# Tuning a nanobody against endoribonuclease L-PSP

The surface this nanobody covers on endoribonuclease L-PSP, from Pseudomonadota, is mostly helical. One helix runs through the site, mixing charged side chains with glycines and alanines that let a partner come close to the backbone. A second helix and a few polar loop residues form the borders.

Target sequence: MSIKRFNSNSRLSGAVTFGELVFLSGQVPGDSRDAAGQTAEVLAKIDGLLAEAGSDKDHLLSATIYLSDIGRDFAAMNEVWSQWLSPDMAPTRTTLQAQLARPEVLVEITVIATRR

Starting nanobody sequence: EVQLVESGGGVVQPGGSLRLSCAASGFTSNNYYMSWVRQAPGKGPEWVSYIAGTIGYTRYADSVKGRFTISRDNSKNTLYLQMNSLRPEDTALYYCAKPKSFENPFDFDLSSQGTLVTVSS

Predicted structure:
């Protein structure tokens, strides 16, 4: 099986495919200042990368969600996440607290998907 | 061929309204971060608004909040900017774009040619 790489630079690829599997790098938000807006921006980046890799949000297998402050931001993140996904199409999910790359980053999400 | 074609510019008095349209072809725009950008005479580009992803999340520059509304019609693959309560400082060339990333909002994969909006008495 060949490896294909999308949205690459010297340190990482935004997406990598191997056979039917699609792996995304963790996506970080744009300029939104709260967890709800940041989650929406992250999910929009995921939408675009999945589309370029021949996938979509209805083909997710697994998601990992990192929050800088899980006690403060879980409910807001989860509301946006649930609105984004069809309930019957949800992937496996882990949500945890971690120190993220910059203090203004409240949410980061990585996913594994299958191709359509 | 992928392209963006905008329309709806013109001359309007202060306090007036205009609606800009931006038709996308060759790609499905609602999977992406789509934006309106403007450039006033003698100034650099200014990001105005975006609508992002399948959820349709919107944001606005502080200078236009409460006056401008971004929207889209996915059946027509078309982006809109409703501009109300226009001021002379809104005078600019307006264009729609598909930026490469949120972090580089003026580095475009694709942009339209631009439509002039002039707000004067």
């Amino acid at each position: 099986m060949s490896i294909k790489r999308f949205n690459s630079n010297s340190r990482l690829s935004g997406a990598v495919t191997f056979g039917e599997l699609v792996f995304l790098s963790g996506q970080v938000p744009g300029d939104s200042r709260d967890a709800a807006g940041q989650t929406a921006e992250v999910l929009a980046k995921i939408d675009g990368l999945l589309a370029e890799a021949g996938s979509d949000k209805d083909h997710l297998l697994s998601a990992t969600i990192y929050l800088s402050d899980i006690g403060r931001d879980f409910a807001a993140m989860n509301e946006v996440w649930s609105q984004w996904l069809s309930p019957d199409m949800a992937p496996t999910r882990t949500t945890l607290q971690a120190q993220l790359a910059r203090p203004e980053v409240l949410v980061e999400i990585t996913v594994i998907a299958t191709r359509r | 061929e992928v392209q963006l074609v905008e329309s709806g510019g013109g001359v309007v008095q202060p306090g007036g309204s205009l609606r800009l349209s931006c038709a996308a072809s060759g790609f499905t725009s609602n999977n992406y971060y789509m934006s309106w950008v403007r450039q006033a005479p003698g100034k650099g580009p200014e990001w105005v608004s975006y609508i992002a992803g399948t959820i349709g999340y919107t944001r606005y520059a502080d200078s236009v909040k409460g006056r401008f509304t971004i929207s889209r019609d996915n059946s027509k693959n078309t982006l809109y900017l409703q501009m109300n309560s226009l001021r002379p400082e809104d005078t600019a060339l307006y264009y729609c774009a598909k930026p490469k990333s949120f972090e580089n909002p003026f580095d475009f994969d694709l942009s339209s040619q631009g439509t002039l909006v002039t707000v004067s008495s």

Numbering is sequential along each chain and follows no antibody scheme. All structures and binding effects described here are computed, not observed in experiments.

In the starting model, the binder's Asn31 and Tyr32 lie against target Gly48 on the main helix. Binder Thr54 and Ile55 sit by target Asp47 and Trp84, while binder Tyr50 and Tyr57 meet target Glu41. From the nanobody's third variable loop, CDR3, Phe102 and Glu103 reach target Lys45. Each candidate is made from and compared with the best design so far, called the parent.

1. The Phe102→Val/Glu103→Gln variant is predicted to bind the target better. Binder Phe102 rests against target Gly30, Glu41 and Lys45, whereas the smaller valine sits farther along the helix, on Lys45, Gly48 and Leu49. At binder position 103, a salt bridge to target Lys45 gives way to a hydrogen bond to Gln27. A compact nonpolar group may suit the surface beside Gly48, but the edits arrive together and neither can take the credit alone. This candidate becomes the parent.

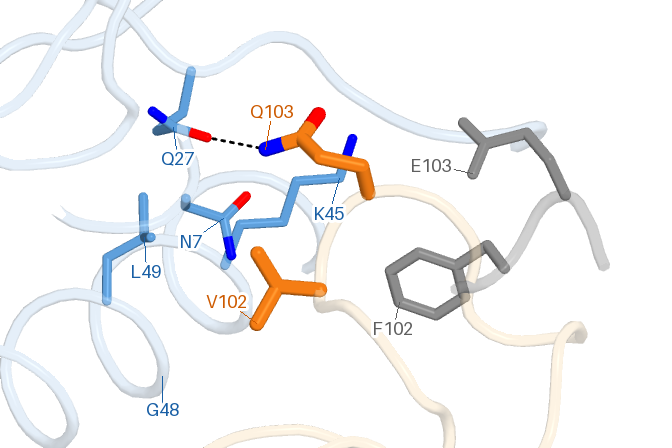
Phe102→Val/Glu103→Gln, with the old binder laid onto the new pose, showing old side chains in gray, new ones in orange and target Asn7, Gln27, Lys45, Gly48 and Leu49 in blue. Only one of the repeated predictions is pictured each time, with dashes for its possible hydrogen bonds; the text goes by what most predictions agree on, which may be fewer bonds.

2. For Tyr32→Arg/Ile55→Val, the predicted verdict is a severely impaired binder. In the parent, Tyr32 covers target Gly48, and Ile55 leans on target Gln83 and Trp84. The variant cannot be placed reliably on the target, so its contacts are unknown. Trading a flat ring for a flexible charge could be costly, as could shortening the isoleucine, and this pair cannot separate the two. Neither edit is kept.

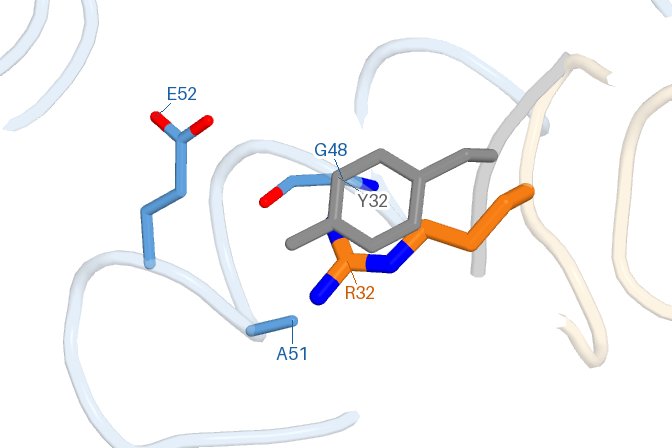
Tyr32→Arg near target Gly48, Ala51 and Glu52, with the variant laid onto the parent's pose.

3. With Thr54→Phe, the binder's predicted affinity falls steeply. The parent's threonine hydrogen-bonds to target Asp47, Lys57 and Trp84, and its backbone also bonds to Asp47. Phenylalanine has no hydroxyl to serve this polar cluster and needs much more room. Either difference could account for the loss, though there is no dependable model of the new complex to check. Thr54 stays.

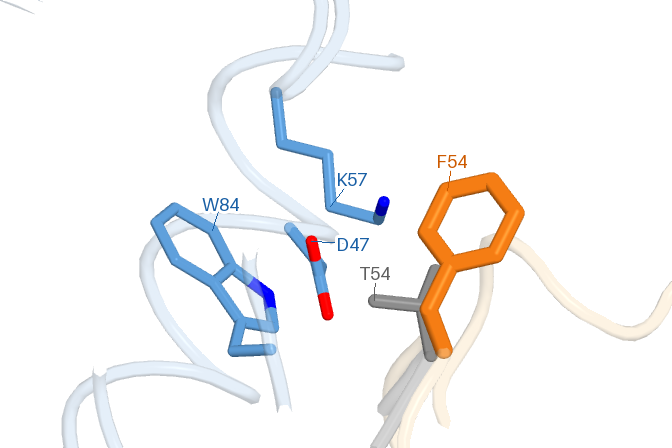
Thr54→Phe beside target Asp47, Lys57 and Trp84.

4. The Ile55→Tyr variant is expected to bind the target much more weakly. Binder Ile55 supplies a branched hydrocarbon surface to Gln83 and Trp84 on the target's second helix. With tyrosine, the binder's position becomes uncertain. A plausible reading is that the long, rigid ring does not fit where isoleucine does, even with an aromatic neighbor on the target. The parent is unchanged.

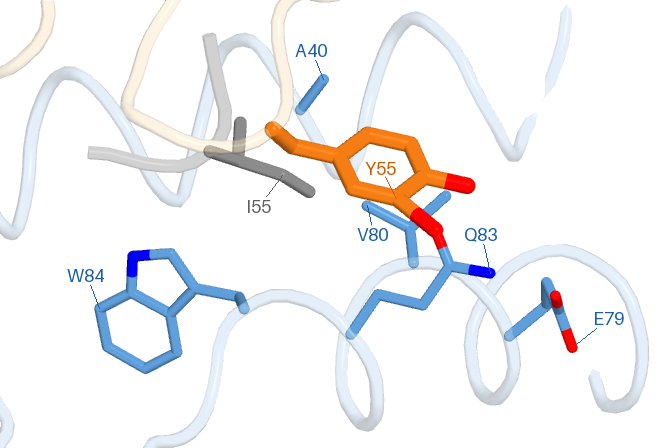
Ile55→Tyr with target Ala40, Glu79, Val80, Gln83 and Trp84.

5. The computed verdict on Val102→Asn/Gln103→Trp is an impaired binder. Binder Asn102 still touches target Lys45 and adds a hydrogen bond to the backbone of Ala44, but gives up valine's contacts with Gly48 and Leu49. Binder Trp103 reaches target Leu12 and Gly14, at the expense of the bond to Gln27. Binder Tyr32 also loses touch with Gly48. The new contacts apparently do not repay the lost ones, and both edits are dropped.

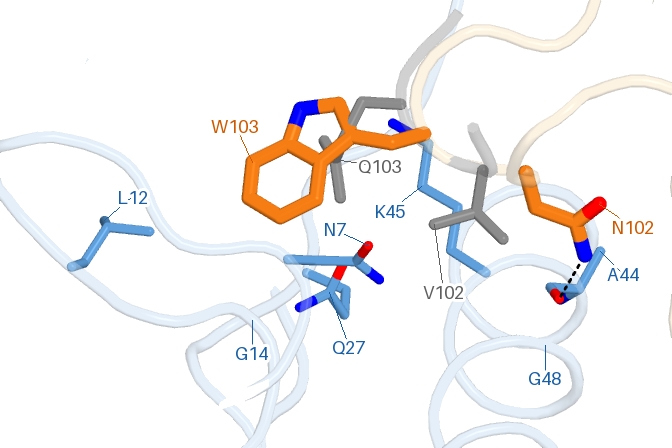
Val102→Asn/Gln103→Trp among target residues including Leu12, Gly14, Gln27, Ala44, Lys45 and Gly48.

6. Where Thr54→Trp is made, modelled affinity drops sharply. No trustworthy arrangement emerges to replace the threonine's bonds to target Asp47, Lys57 and Trp84. Tryptophan can donate a hydrogen bond, but its donor belongs to a bulky double ring. That bulk is probably hard to accommodate where the binder's own backbone comes close enough to bond with the target. The edit is discarded.

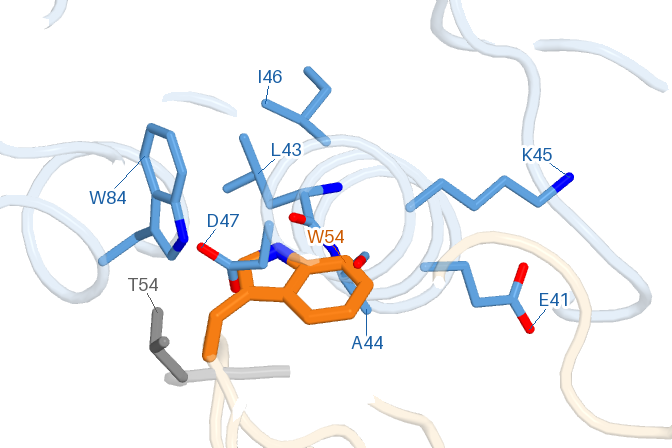
Thr54→Trp superimposed on the parent's pose, near target residues including Ala44, Asp47 and Trp84.

7. The Thr54→Tyr variant is predicted to bind far less well. Tyrosine offers a hydroxyl, as threonine does, but holds it much farther from the backbone, and the bound position is again unresolved. Taken with phenylalanine and tryptophan, this suggests that the cluster around target Asp47 needs a polar group on a short side chain. The parent keeps Thr54.

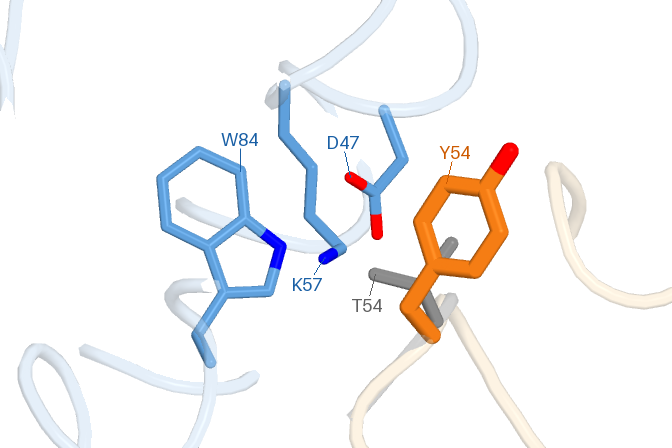
Tyr54 in place of binder Thr54, next to target Asp47, Lys57 and Trp84.

8. For Tyr57→Arg, the prediction is a greatly weakened binder. The parent's tyrosine lies across target Gly37, Ala40 and Glu41. Arginine might look like a natural partner for that glutamate, yet the variant yields no convincing complex. The small glycine and alanine likely form a shelf that suits a broad ring, so a nearby opposite charge is a poor guide by itself. Tyr57 is retained.

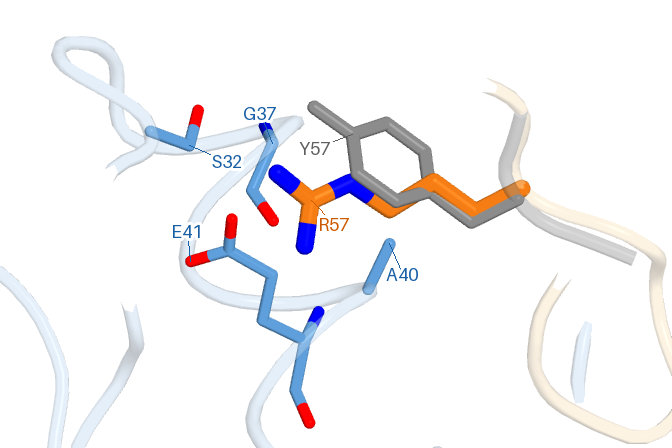
Tyr57→Arg laid onto the parent's pose, with target Ser32, Gly37, Ala40 and Glu41.

9. With Gln103→Ser, predicted affinity climbs. The glutamine's hydrogen bond to target Gln27 disappears, and serine only grazes target Lys45. The gains appear elsewhere, as binder Tyr33 meets target Glu41 and binder Arg59 meets target Asp31. The shorter side chain may let the nanobody settle more favorably as a whole, which is a reason to look beyond the edited residue. This candidate, carrying Val102 and Ser103, is the new parent.

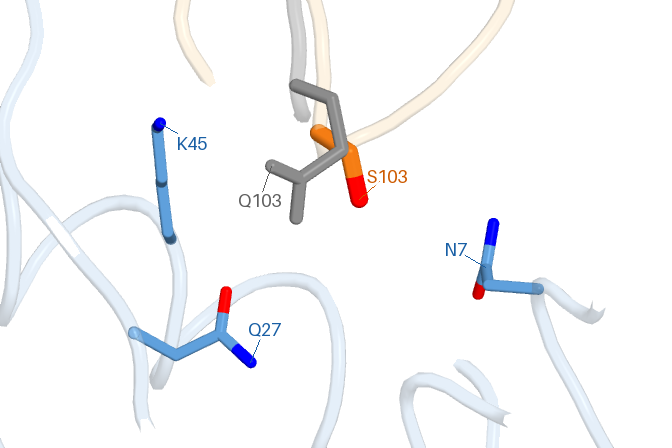
Gln103→Ser near target Asn7, Gln27 and Lys45.

10. The Tyr57→Thr variant is computed to bind the target much worse. In this parent, Tyr57 hydrogen-bonds to target Ser32 as well as covering Gly37, Ala40 and Glu41. Threonine keeps a hydroxyl but is probably too short to do both jobs, and the variant's placement is too doubtful to show its contacts. Like the arginine result, this points to the ring's shape and reach. The edit is not carried forward.

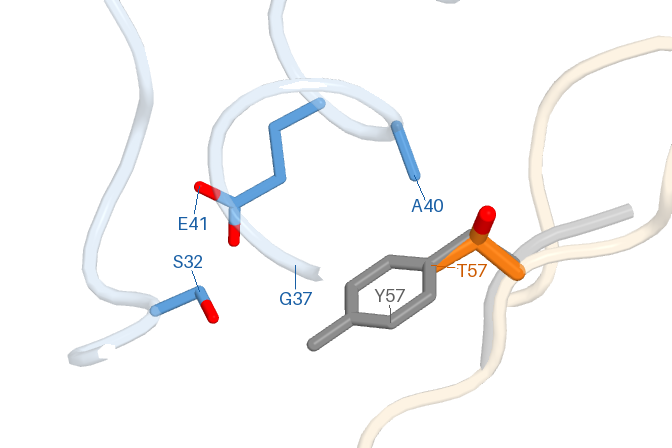
Tyr57→Thr overlaid on the parent's pose beside target Ser32, Gly37, Ala40 and Glu41.

11. For Ser103→Asp, the modelled verdict is a strongly impaired binder. Aspartate, like serine, makes only glancing contact with target Lys45, and binder Arg59 even gains a salt bridge to target Asp31. These contacts do not explain the loss. One possibility is that the carboxylate sheds water near the interface without finding a good partner. Ser103 stays.

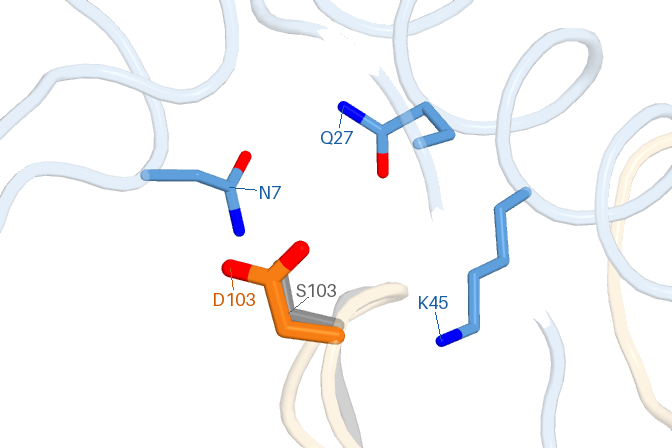
Ser103→Asp with target Asn7, Gln27 and Lys45.

12. Where Tyr32→Asn is made, expected affinity falls a long way. The binder's tyrosine rests on target Gly48, while asparagine finds no lasting contact. The losses extend to other residues: binder Tyr33 leaves target Glu41, and binder Val102 leaves target Gly48 and Leu49. The ring therefore seems both to cover the helix and to support neighboring parts of the interface. The parent keeps Tyr32.

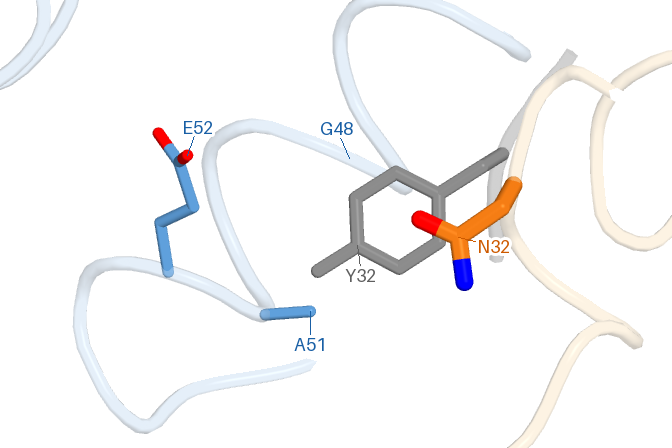
Tyr32→Asn beside target Gly48, Ala51 and Glu52.

13. The Asn31→Pro/Ile55→Leu variant is predicted to bind far more weakly. Binder Asn31 touches target Ala51 and shares a backbone-to-backbone hydrogen bond with Gly48, while binder Ile55 fits against target Val80, Gln83 and Trp84. Proline removes a backbone NH and restricts the loop, and leucine moves the side chain's branch point. Either could disturb the fit, but with paired edits and no reliable structure the cause stays open. Both are set aside.

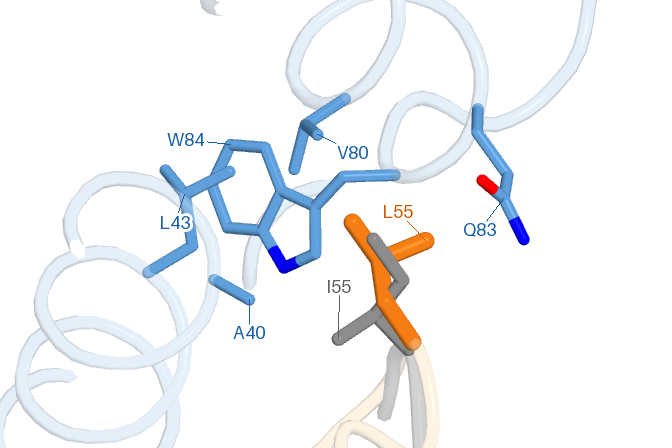
Ile55→Leu laid onto the parent's pose, with target Ala40, Leu43, Val80, Gln83 and Trp84.

14. The computed verdict on Val102→Tyr is a much poorer binder. Tyrosine keeps valine's contacts with target Gly48 and Leu49, loses Lys45, and both touches and hydrogen-bonds to Glu52. Binder Arg59 also forms a salt bridge with target Asp31. Little here accounts for so large a drop, although fitting the big ring may strain CDR3. The parent is unchanged.

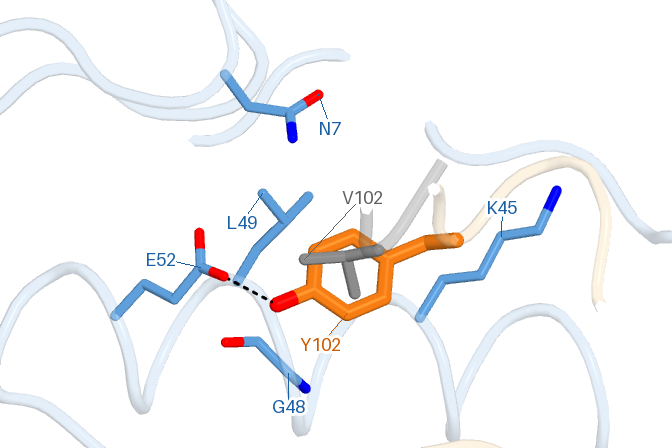
Val102→Tyr among target Asn7, Lys45, Gly48, Leu49 and Glu52.

15. With Val102→Lys, modelled affinity declines steeply. Valine nestles against target Lys45, Gly48 and Leu49, whereas the lysine variant has no well-defined bound position. A long, positively charged side chain plausibly suits neither the nonpolar patch nor the target's own Lys45, despite the acidic Glu52 nearby. The edit is dropped.

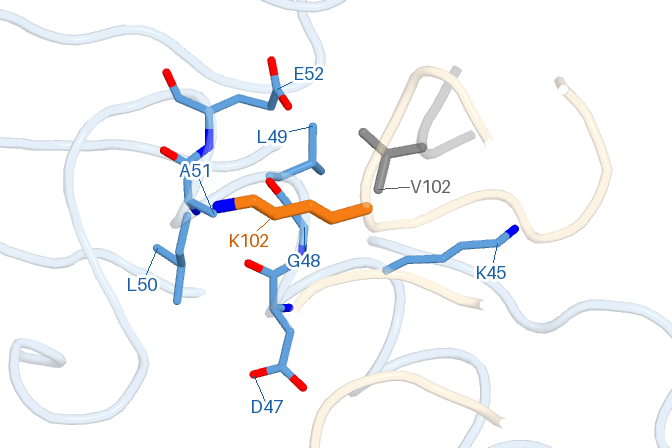
Val102→Lys superimposed on the parent's pose, near target residues including Lys45, Gly48, Leu49 and Glu52.

16. The Val102→Pro variant is predicted to bind the target better. Proline stays on target Gly48 and Leu49 and exchanges contact with Lys45 for contact with Glu52. Binder Pro105 now lies against Lys45, and binder Ser103 gains a hydrogen bond to target Gln27. Proline is compact and nonpolar like valine, and its ring also limits backbone motion, which may hold CDR3 in a shape that helps its neighbors. The edit is kept.

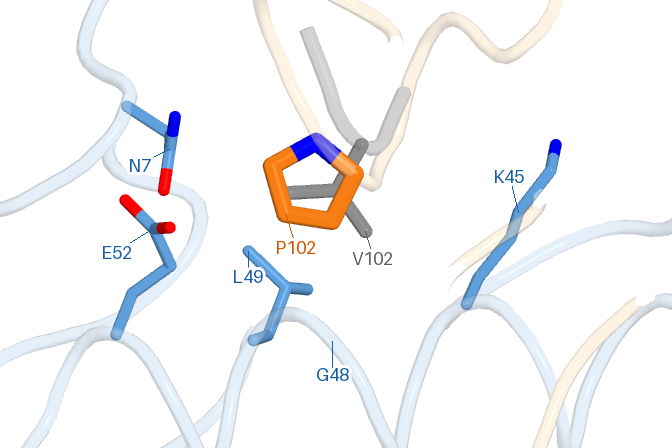
Val102→Pro with target Asn7, Lys45, Gly48, Leu49 and Glu52.

Candidate 16 is the best design overall. It differs from the start by Phe102→Pro/Glu103→Ser, is predicted to bind far better, and has a confidently modelled interface.

Final nanobody sequence: EVQLVESGGGVVQPGGSLRLSCAASGFTSNNYYMSWVRQAPGKGPEWVSYIAGTIGYTRYADSVKGRFTISRDNSKNTLYLQMNSLRPEDTALYYCAKPKSPSNPFDFDLSSQGTLVTVSS

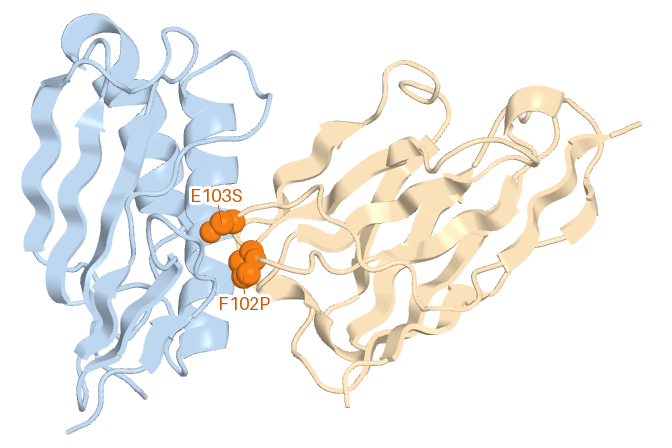
The whole final complex, with the target in pale blue, the binder in pale orange and the changed side chains, Pro102 and Ser103, as orange spheres.

Against this target, the predictions favor a binder that covers the small residues of the main helix closely. That means tyrosine rings at binder positions 32 and 57, over target Gly48 and Gly37 respectively, and a compact nonpolar residue at 102, with proline the best of those tried. They also favor threonine's short polar side chain at 54 for target Asp47, Lys57 and Trp84, isoleucine at 55 for the second helix, and a small, neutral serine at 103. In the final model, binder Tyr33 and Tyr50 hydrogen-bond to target Glu41 and binder Lys98 pairs with target Glu52, though no candidate tests those positions.

The predictions disfavor aromatic bulk at binder positions 54, 55 and 102, loss of the ring at 32 or 57, and charges at 57, 102 or 103, even where an opposite charge lies close by on the target. On this surface, they reward a side chain of the right size and shape more than an extra hydrogen bond or salt bridge.